# Design review: a minibinder against a TIGR02293-family antitoxin component from *Owenweeksia hongkongensis*

Target, the putative toxin-antitoxin system antitoxin component: MNWEVKTKFVHLTANDVVMDNEKVSNSGTNYTYLGGTTQVNEPSEAYGTHSRIKLIRRGLPVQSLTIFLKESGLNRQELGHILQVSPRTMQRYDSNQMLPINVTEKLLMLNDLFEKANDVLGGDSKNISGWLHSTVPALGNQRPLDLLDTYQGFNEVMKVLGRIEWGIAS

Starting binder, the first reference: MLEEKKEELKKKHEERHKEIVEELYKRFRKQVEKIFKKARETGDVEKAKKEVEEVTSDMSWALRARLDKLLKQYEKELKEIEEEEQ

In silico complex, binder last:
């Protein structure tokens, strides 16, 4: 390893040196960022492909959007862009309505991503938001947040989180 | 004594901090070595530079997260020591 690479790595860490300790593992699959709106009967139902498909087809209640905004820290404009739902459409949802299948599926995928991001980037709540809003070289110097509006972009963001977690060179 | 417990906790925390930095730096160095080895085989130096930038960014976020979690645990344990001595 050449000296320039070592110096760059140390410089980045020196500016952000914070003393911390062991992360508290999230042991549940309760759709952490959706609260109680999923209403799963058993933990195994939350993990099962059949049960998840039924949940997607049934839809999440409209309140799931409000809960996700609070738990994730995304603003309404950001969430609407990711879900491909205009602010007008979002305002028109009836409080007793279930979200459409496509919106429900994307919101559940977002929950998965935020749970993973929390596992990998947690510690400080600002780390997830900071990373989502930063330009990431592995994503072609795009923001992770800007790639979440498509399934392919979502997968690329998930792959980078996996790389950060495991330090994979390839 | 309260002061002694706090000092022991601080030293433990500082040692763990150094261990985390050293561990992640070792992983970083190993990945960079792999990148340069591949570059010598292919001759593609520009790809290697790009990949090093990617690894540097990714590992820096991982380090930040690990150290932030360590700090939060330290602060929790310090608070517990102070509450036990009351």
């Amino acid at each position: 390893m050449n000296w320039e690479v070592k110096t760059k790595f140390v410089h980045l860490t020196a500016n952000d040196v914070v003393m911390d300790n062991e992360k508290v593992s999230n042991s549940g699959t309760n759709y952490t960022y959706l609260g109680g709106t999923t209403q799963v009967n058993e933990p195994s139902e939350a993990y099962g492909t059949h049960s998840r498909i039924k949940l997607i087809r049934r839809g999440l209640p409209v309140q799931s959007l409000t809960i996700f905004l609070k738990e994730s820290g995304l603003n309404r404009q950001e969430l609407g862009h990711i879900l491909q739902v205009s602010p007008r459409t979002m305002q028109r949802y009836d409080s007793n309505q279930m979200l459409p299948i496509n919106v429900t599926e994307k919101l559940l995928m977002l929950n998965d991503l935020f749970e993973k991001a929390n596992d990998v980037l947690g510690g400080d709540s600002k780390n997830i938001s900071g990373w989502l809003h930063s330009t990431v070289p592995a994503l072609g110097n795009q923001r992770p947040l800007d790639l979440l509006d498509t399934y392919q972009g979502f997968n690329e963001v998930m792959k980078v989180l996996g790389r950060i977690e495991w330090g994979i060179a390839s | 004594m309260l002061e002694e417990k706090k000092e022991e906790l601080k030293k433990k925390h500082e040692e763990r901090h150094k261990e985390i930095v050293e561990e992640l730096y070792k992983r970083f160095r190993k990945q960079v070595e792999k990148i340069f080895k591949k570059a010598r085989e292919t001759g593609d130096v520009e790809k290697a530079k790009k990949e090093v930038e990617e690894v540097t960014s990714d590992m820096s976020w991982a380090l930040r997260a690990r150290l932030d979690k360590l700090l939060k645990q330290y602060e929790k344990e310090l608070k517990e020591i102070e509450e036990e001595e009351q």

Every structure and every binding outcome described here is computed; none has been measured.

## 1. D68L/K69W

Both mutations fall on helix 2 of the binder. In the reference, D68 lies against the target's G123 and D124 and hydrogen-bonds to N127, although its negative charge sits close to that of D124. Next to it, K69 reaches the target's backbone at D119 with a side-chain hydrogen bond and rests against G122 and G123.

It seems that the D68L/K69W variant binds the target far more weakly than the reference, according to the prediction. The model finds no arrangement of the complex it can trust, so there are no new contacts to read. A likely factor is that leucine has no polar group with which to replace the bond to N127, but the two mutations cannot be separated. The starting design remains the reference.

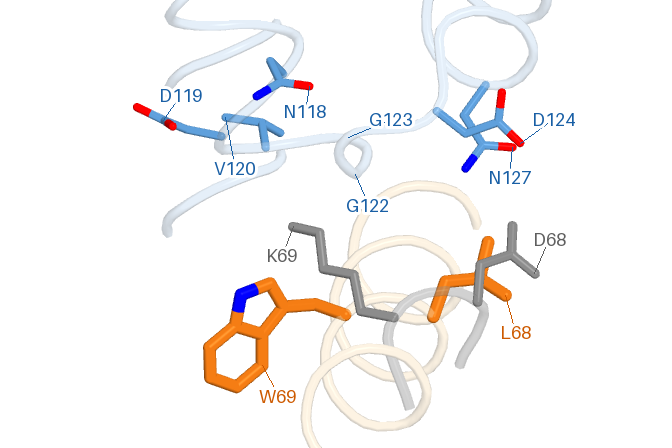
Binder mutations D68L and K69W, with old side chains in gray, new ones in orange and target residues in blue, including D119, G123, D124 and N127. Here and below, any dashes link polar atoms that lie close in one sampled model; the text goes by what most predictions agree on, which may be fewer bonds.

## 2. A62T/R64I

These mutations are also on helix 2. A62 is a small contact against the target's I164, while R64 forms a salt bridge with the target's D16.

The predicted consequence of A62T/R64I for complex formation with the target is a gain. T62 now hydrogen-bonds to the backbone of I164 and touches both I164 and G167; I64 only grazes N127. The pose shifts, and two binder arginines gain bonds to the target's backbone: R27 at W166 and R66 at E165. Binder E54 loses its salt bridge with R163. Threonine probably helps by adding a polar group while staying small, though R64I may contribute too. Both mutations carry forward into the new reference.

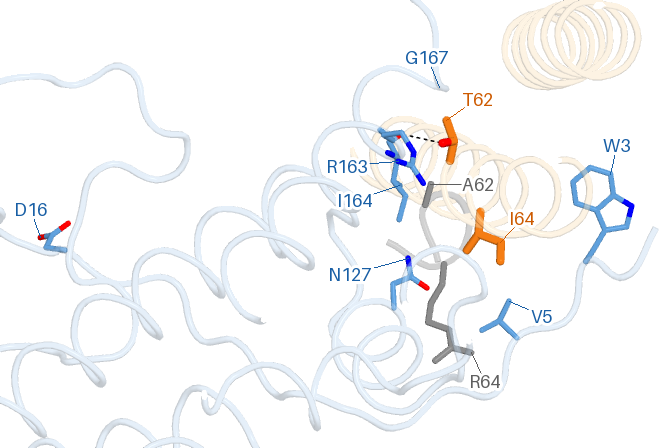
Binder mutations A62T and R64I, shown near target residues D16, N127, I164 and G167.

## 3. S57N

S57, on helix 2, sits against the target's P137. This mutation keeps a polar, uncharged side chain there but makes it larger.

The predicted binding verdict for S57N in the binder is improved. N57 still rests against P137, and no other contact is listed as changing. The contacts therefore do not explain the result, though the larger side chain may cover the proline somewhat better. S57N joins the reference.

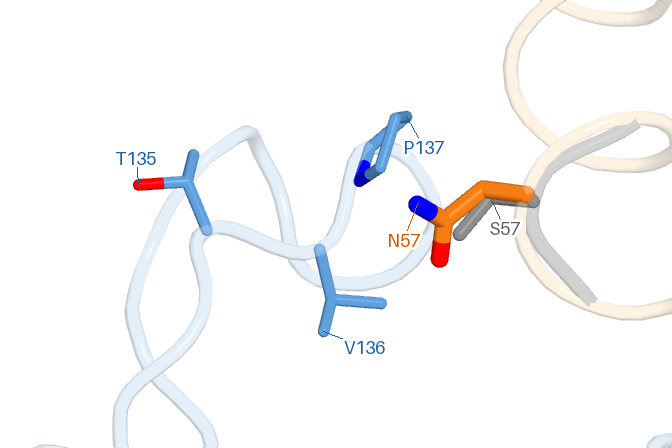
Binder mutation S57N beside target residues T135, V136 and P137, with the old binder laid onto the new pose.

## 4. V21P/A65Q

V21 lies on helix 1 and has no steady contact with the target. A65, on helix 2, is a small side chain against the target's L121. The variant puts a proline at the first position and a longer, polar glutamine at the second.

As a result of V21P/A65Q, predicted affinity decreases sharply. The model offers no trustworthy pose, so the fate of the L121 contact is unknown. Proline is a poor fit within a helix and may disturb the binder's own fold, but glutamine at 65 could equally be at fault. The reference is unchanged.

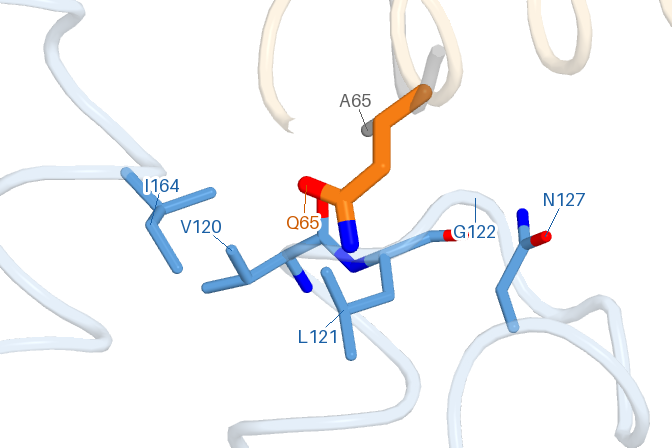
Binder mutation A65Q near target residues L121, G122 and I164, with the variant laid onto the earlier design's pose.

## 5. D68E

This mutation returns to position 68 on its own. In the current reference, D68 hydrogen-bonds to the target's N127 and remains close to the like-charged D124. Glutamate keeps the charge and lengthens the side chain.

Carrying D68E, the binder is probably a much weaker binder than the reference, as modelled. E68 keeps both the bond to N127 and the unfavorable proximity to D124. Elsewhere, binder F36 gains a contact with M1, while K72 loses its hydrogen bond to the backbone of G123. The contacts hardly account for so large a drop; the extra length may simply fit poorly here. D68 stays in the reference.

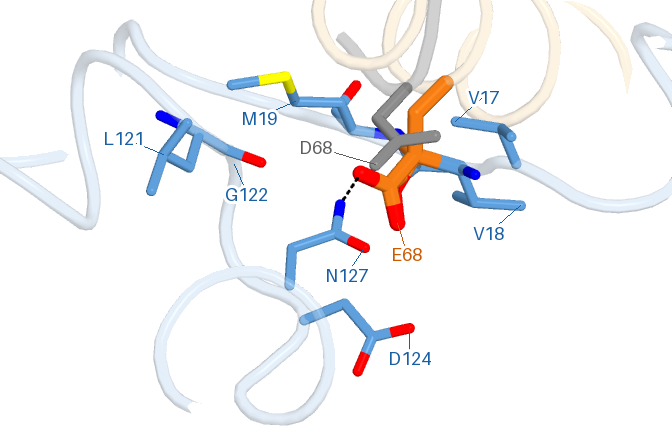
Binder mutation D68E beside target residues G122, D124 and N127.

## 6. Y25E/L71K

Y25, on helix 1, lies against the target's F9. L71, on helix 2, has no steady contact in the current reference. Both mutations replace a largely hydrophobic side chain with a charged one, negative at 25 and positive at 71.

Y25E/L71K is expected to improve binding. Yet E25 has no steady contact in the new pose, and K71 only brushes V18. The pose shifts, and K72 loses a hydrogen bond to the backbone of G123. The contacts do not explain the gain, nor do they show which mutation is responsible. Both carry forward.

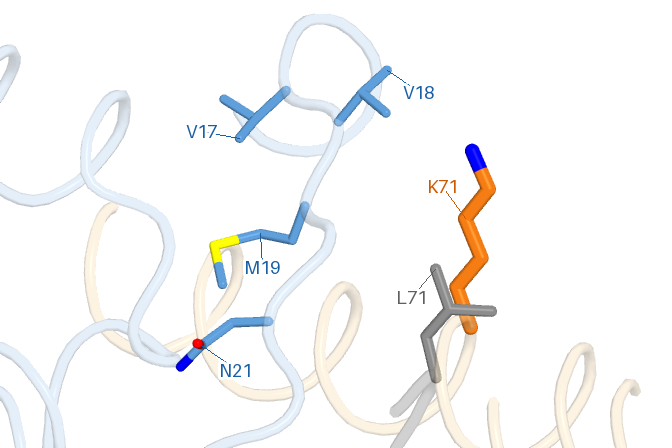
Binder mutation L71K near target residues V17, V18, M19 and N21.

## 7. F28D/K69R

F28, on helix 1, has no steady contact in the current reference. K69, on helix 2, hydrogen-bonds to the target's backbone at D119 and touches G122. Here an aromatic gives way to an acid, and a lysine to another positively charged side chain.

It seems that the F28D/K69R variant binds the target less strongly than the reference, by prediction. D28 makes no steady contact, while R69 bonds to the backbone of both D119 and V120. In the shifted pose, Q31 gains a bond to the backbone of A169 and L67 meets V17, but D68 loses its bond to N127. That loss may outweigh the new contacts, though the cause cannot be assigned to either mutation. The reference keeps F28 and K69.

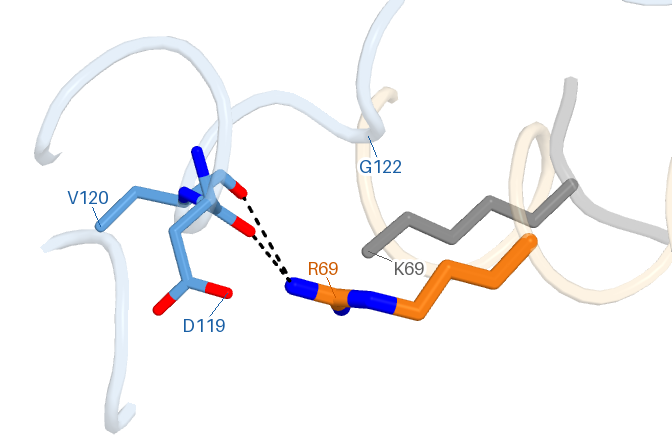
Binder mutation K69R beside target residues D119, V120 and G122.

## 8. E25K/R27E

Both mutations are on helix 1, and both reverse a charge. E25 has no steady contact, whereas R27 hydrogen-bonds to the target's backbone at W166.

The predicted consequence of E25K/R27E for complex formation with the target is a loss. K25 lightly meets F9 and T13, and E27 is left with a faint contact at G167. The pose shifts, and binder L63 gains a contact with T13. The missing bond from position 27 to W166 is a plausible reason, but E25K may also play a part. E25 and R27 stay.

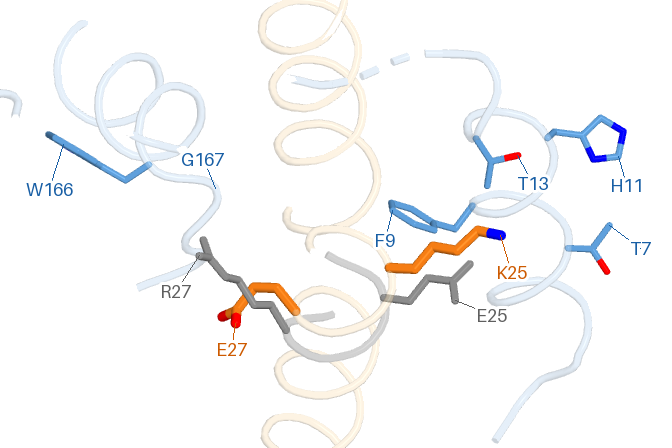
Binder mutations E25K and R27E, shown near target residues F9, T13, W166 and G167.

## 9. I64A

I64, which entered the reference with A62T, has a slight contact with the target's N127. Alanine keeps the position nonpolar but removes much of its bulk.

The predicted binding verdict for I64A in the binder is worsened. A64 has only a slight contact with V17, the pose shifts, and D68 loses its hydrogen bond to N127. The smaller side chain may no longer support the reference pose, an inference from size alone. I64 is retained.

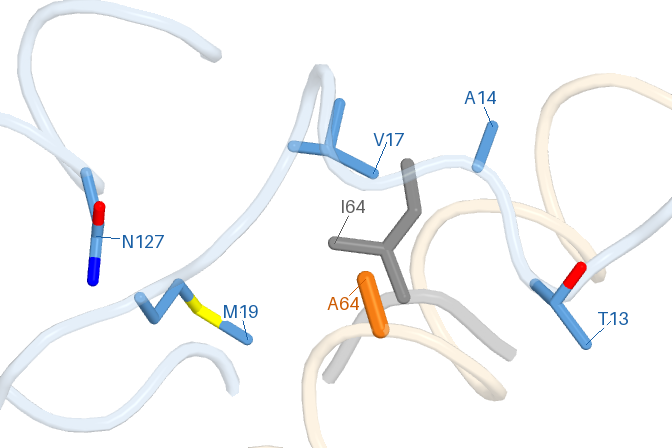
Binder mutation I64A beside target residues T13, V17 and N127.

## 10. R27L/E54W

R27 again starts with its hydrogen bond to the target's backbone at W166. E54, on helix 2, rests against P137 and A138. The mutations make 27 hydrophobic and place a large aromatic at 54.

As a result of R27L/E54W, predicted affinity decreases. L27 only skims G167. W54 keeps its contacts with P137 and A138 and adds a side-chain hydrogen bond to the backbone of P137, while the pose shifts. Leucine cannot replace arginine's polar contact, which may cost more than W54 adds; the pairing leaves this unproven. The reference does not change.

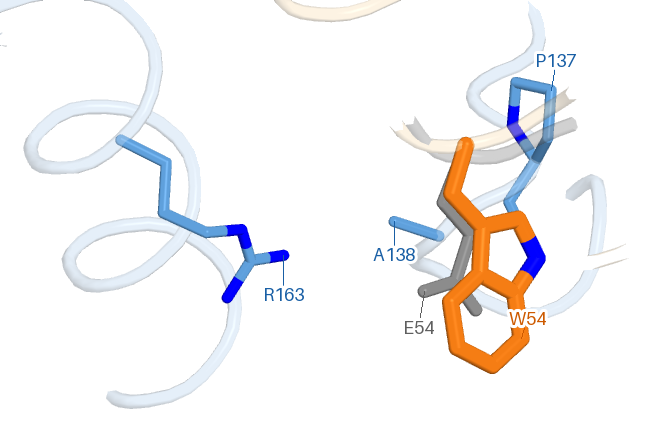
Binder mutation E54W near target residues P137, A138 and R163.

## 11. F28E

This mutation tests an acid at position 28 without a partner. F28 has no steady contact with the target in the reference.

Carrying F28E, the binder is probably a weaker binder than the reference, as computed. E28 also has no steady contact, although the pose shifts. The contact list gives no direct explanation; replacing a large aromatic with a charged side chain may cost hydrophobic support near the interface. F28 stays.

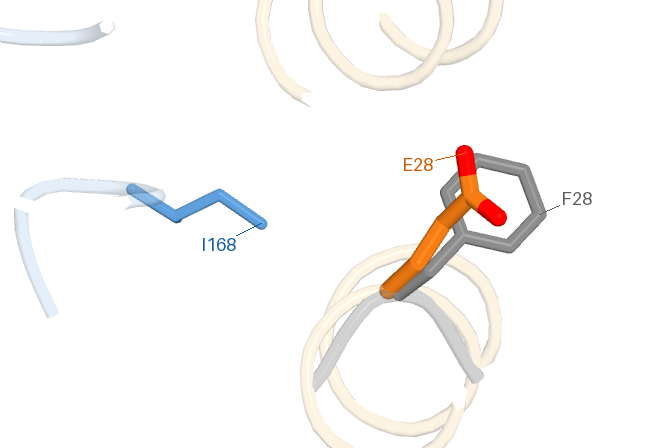
Binder mutation F28E near target residue I168, with the old binder laid onto the new pose.

## 12. H17R/D68S

H17, on helix 1, has no steady contact with the target. D68 hydrogen-bonds to N127. This variant makes 17 firmly positive and exchanges the acid at 68 for a small, neutral, polar side chain.

H17R/D68S is expected to improve binding. R17 still has no steady contact. S68 keeps the bond to N127 and rests against G123, while the pose shifts. Serine probably suits this site because it stays polar without placing a negative charge near D124, but a contribution from H17R cannot be excluded. Both mutations enter the reference.

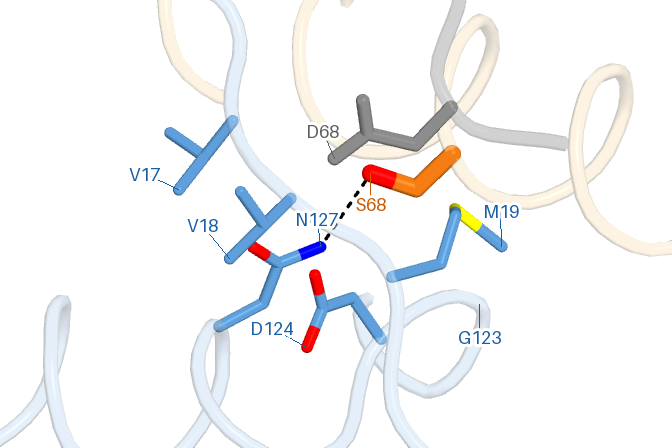
Binder mutation D68S beside target residues G123, D124 and N127.

## 13. W61M/S68E

W61, on helix 2, lies against the target's N127, G130, W131 and I164. S68 touches G123 and hydrogen-bonds to N127. The variant removes the aromatic at 61 and restores an acid at 68.

It seems that the W61M/S68E variant binds the target far less strongly than the reference, by prediction. No dependable pose emerges, so the new contacts are unknown. Losing the broad aromatic surface and returning a negative charge near D124 are both plausible causes, and they cannot be divided here. W61 and S68 remain.

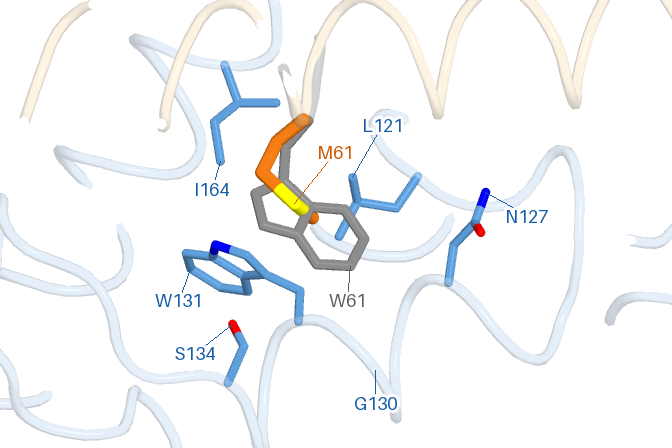
Binder mutation W61M near target residues N127, G130, W131 and I164, with the variant laid onto the earlier design's pose.

## 14. K72A/E75F

Both positions are toward the end of helix 2. K72 rests against the target's M19 and E22, and E75 just reaches M19. One mutation trims a long charged side chain; the other replaces an acid with an aromatic.

The predicted consequence of K72A/E75F for complex formation with the target is essentially no difference. A72 lightly touches G123, F75 has no steady contact, and K69 gains a contact with G122. The lost contacts may matter little, or the two mutations may offset each other. The reference is kept.

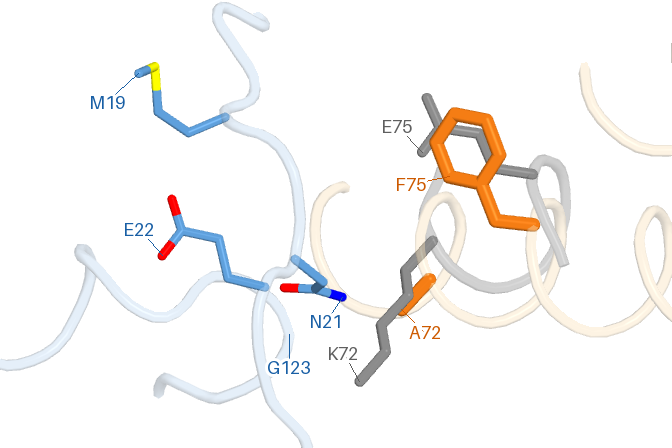
Binder mutations K72A and E75F near target residues M19, E22 and G123.

## 15. R66K/S68T

R66 hydrogen-bonds to the target's backbone at E165, and S68 keeps its contacts with G123 and N127. Both mutations are conservative: one positive charge for another, and one small hydroxyl side chain for a slightly larger one.

The predicted binding verdict for R66K/S68T in the binder is steady. K66 has no steady contact. T68 retains the bond to N127 and touches G122 and D124. W61 gains L121, K69 gains G122, and K72 bonds to the backbone of G122, while K69 loses its bond to the backbone of V120. These gains may balance the losses. The reference is again kept.

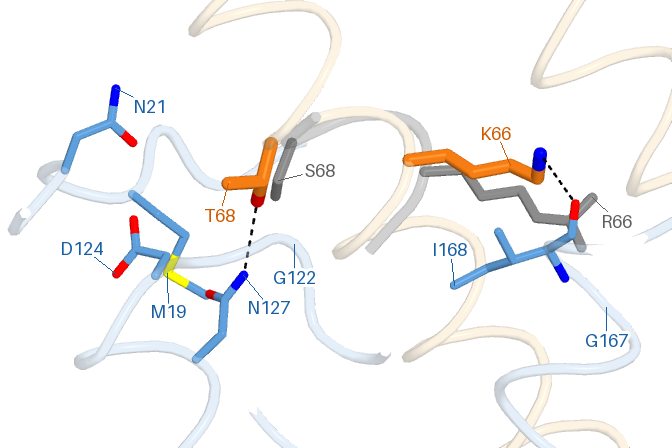
Binder mutations R66K and S68T, shown near target residues G122, D124, N127 and G167.

## The resulting design

The overall best is the H17R/D68S variant, which also carries A62T, R64I, S57N, Y25E and L71K. It is predicted to bind far more strongly than the starting design, and its modelled interface is confident.

Final binder: MLEEKKEELKKKHEERRKEIVEELEKRFRKQVEKIFKKARETGDVEKAKKEVEEVTNDMSWTLIARLSKLKKQYEKELKEIEEEEQ

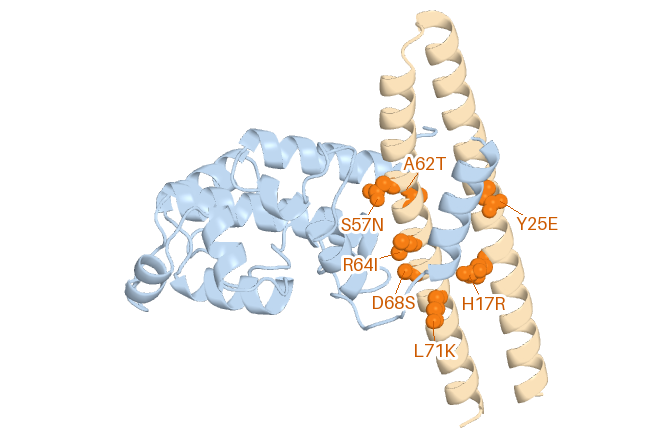
The whole final complex, with the target in pale blue, the binder in pale orange and the side chains that differ from the start as orange spheres.

## What this target wants from a binder

The predictions favor a binder whose helix 2 carries most of the interface, with helix 1 adding contacts at the target's N-terminal and C-terminal segments.

At the center, position 61 favors a broad aromatic: W61 covers N127, G130, W131 and I164. Its replacement by methionine fared badly, but alongside S68E. Nearby, 62 favors a small side chain that can also hydrogen-bond, as threonine does at I164. Position 65 holds a small alanine against L121; glutamine there is a risk, though it was tried only with V21P.

Position 68 favors a short, neutral, polar side chain that can reach N127. Serine and threonine both appear in well-ranked variants, while glutamate is best avoided: D68E alone was predicted to be much weaker. At 69, lysine is the safe choice for reaching the backbone at D119 and V120; neither tryptophan nor arginine was tested alone.

Toward P137, asparagine is favored over serine at 57. D58 pairs with the target's R163 and was never varied, so keeping it is prudent. Position 64 favors isoleucine over alanine, even though its direct contact is slight.

On helix 1, an arginine at 27 is worth keeping for the backbone at W166, since both replacements coincided with weaker predicted binding, each beside another mutation. Position 28 favors phenylalanine, which meets V5 and F9 in the final model; acids there are best avoided. Proline within this helix is a further risk. Positions 66, 72 and 75 look more tolerant, although their changes were tested only in pairs.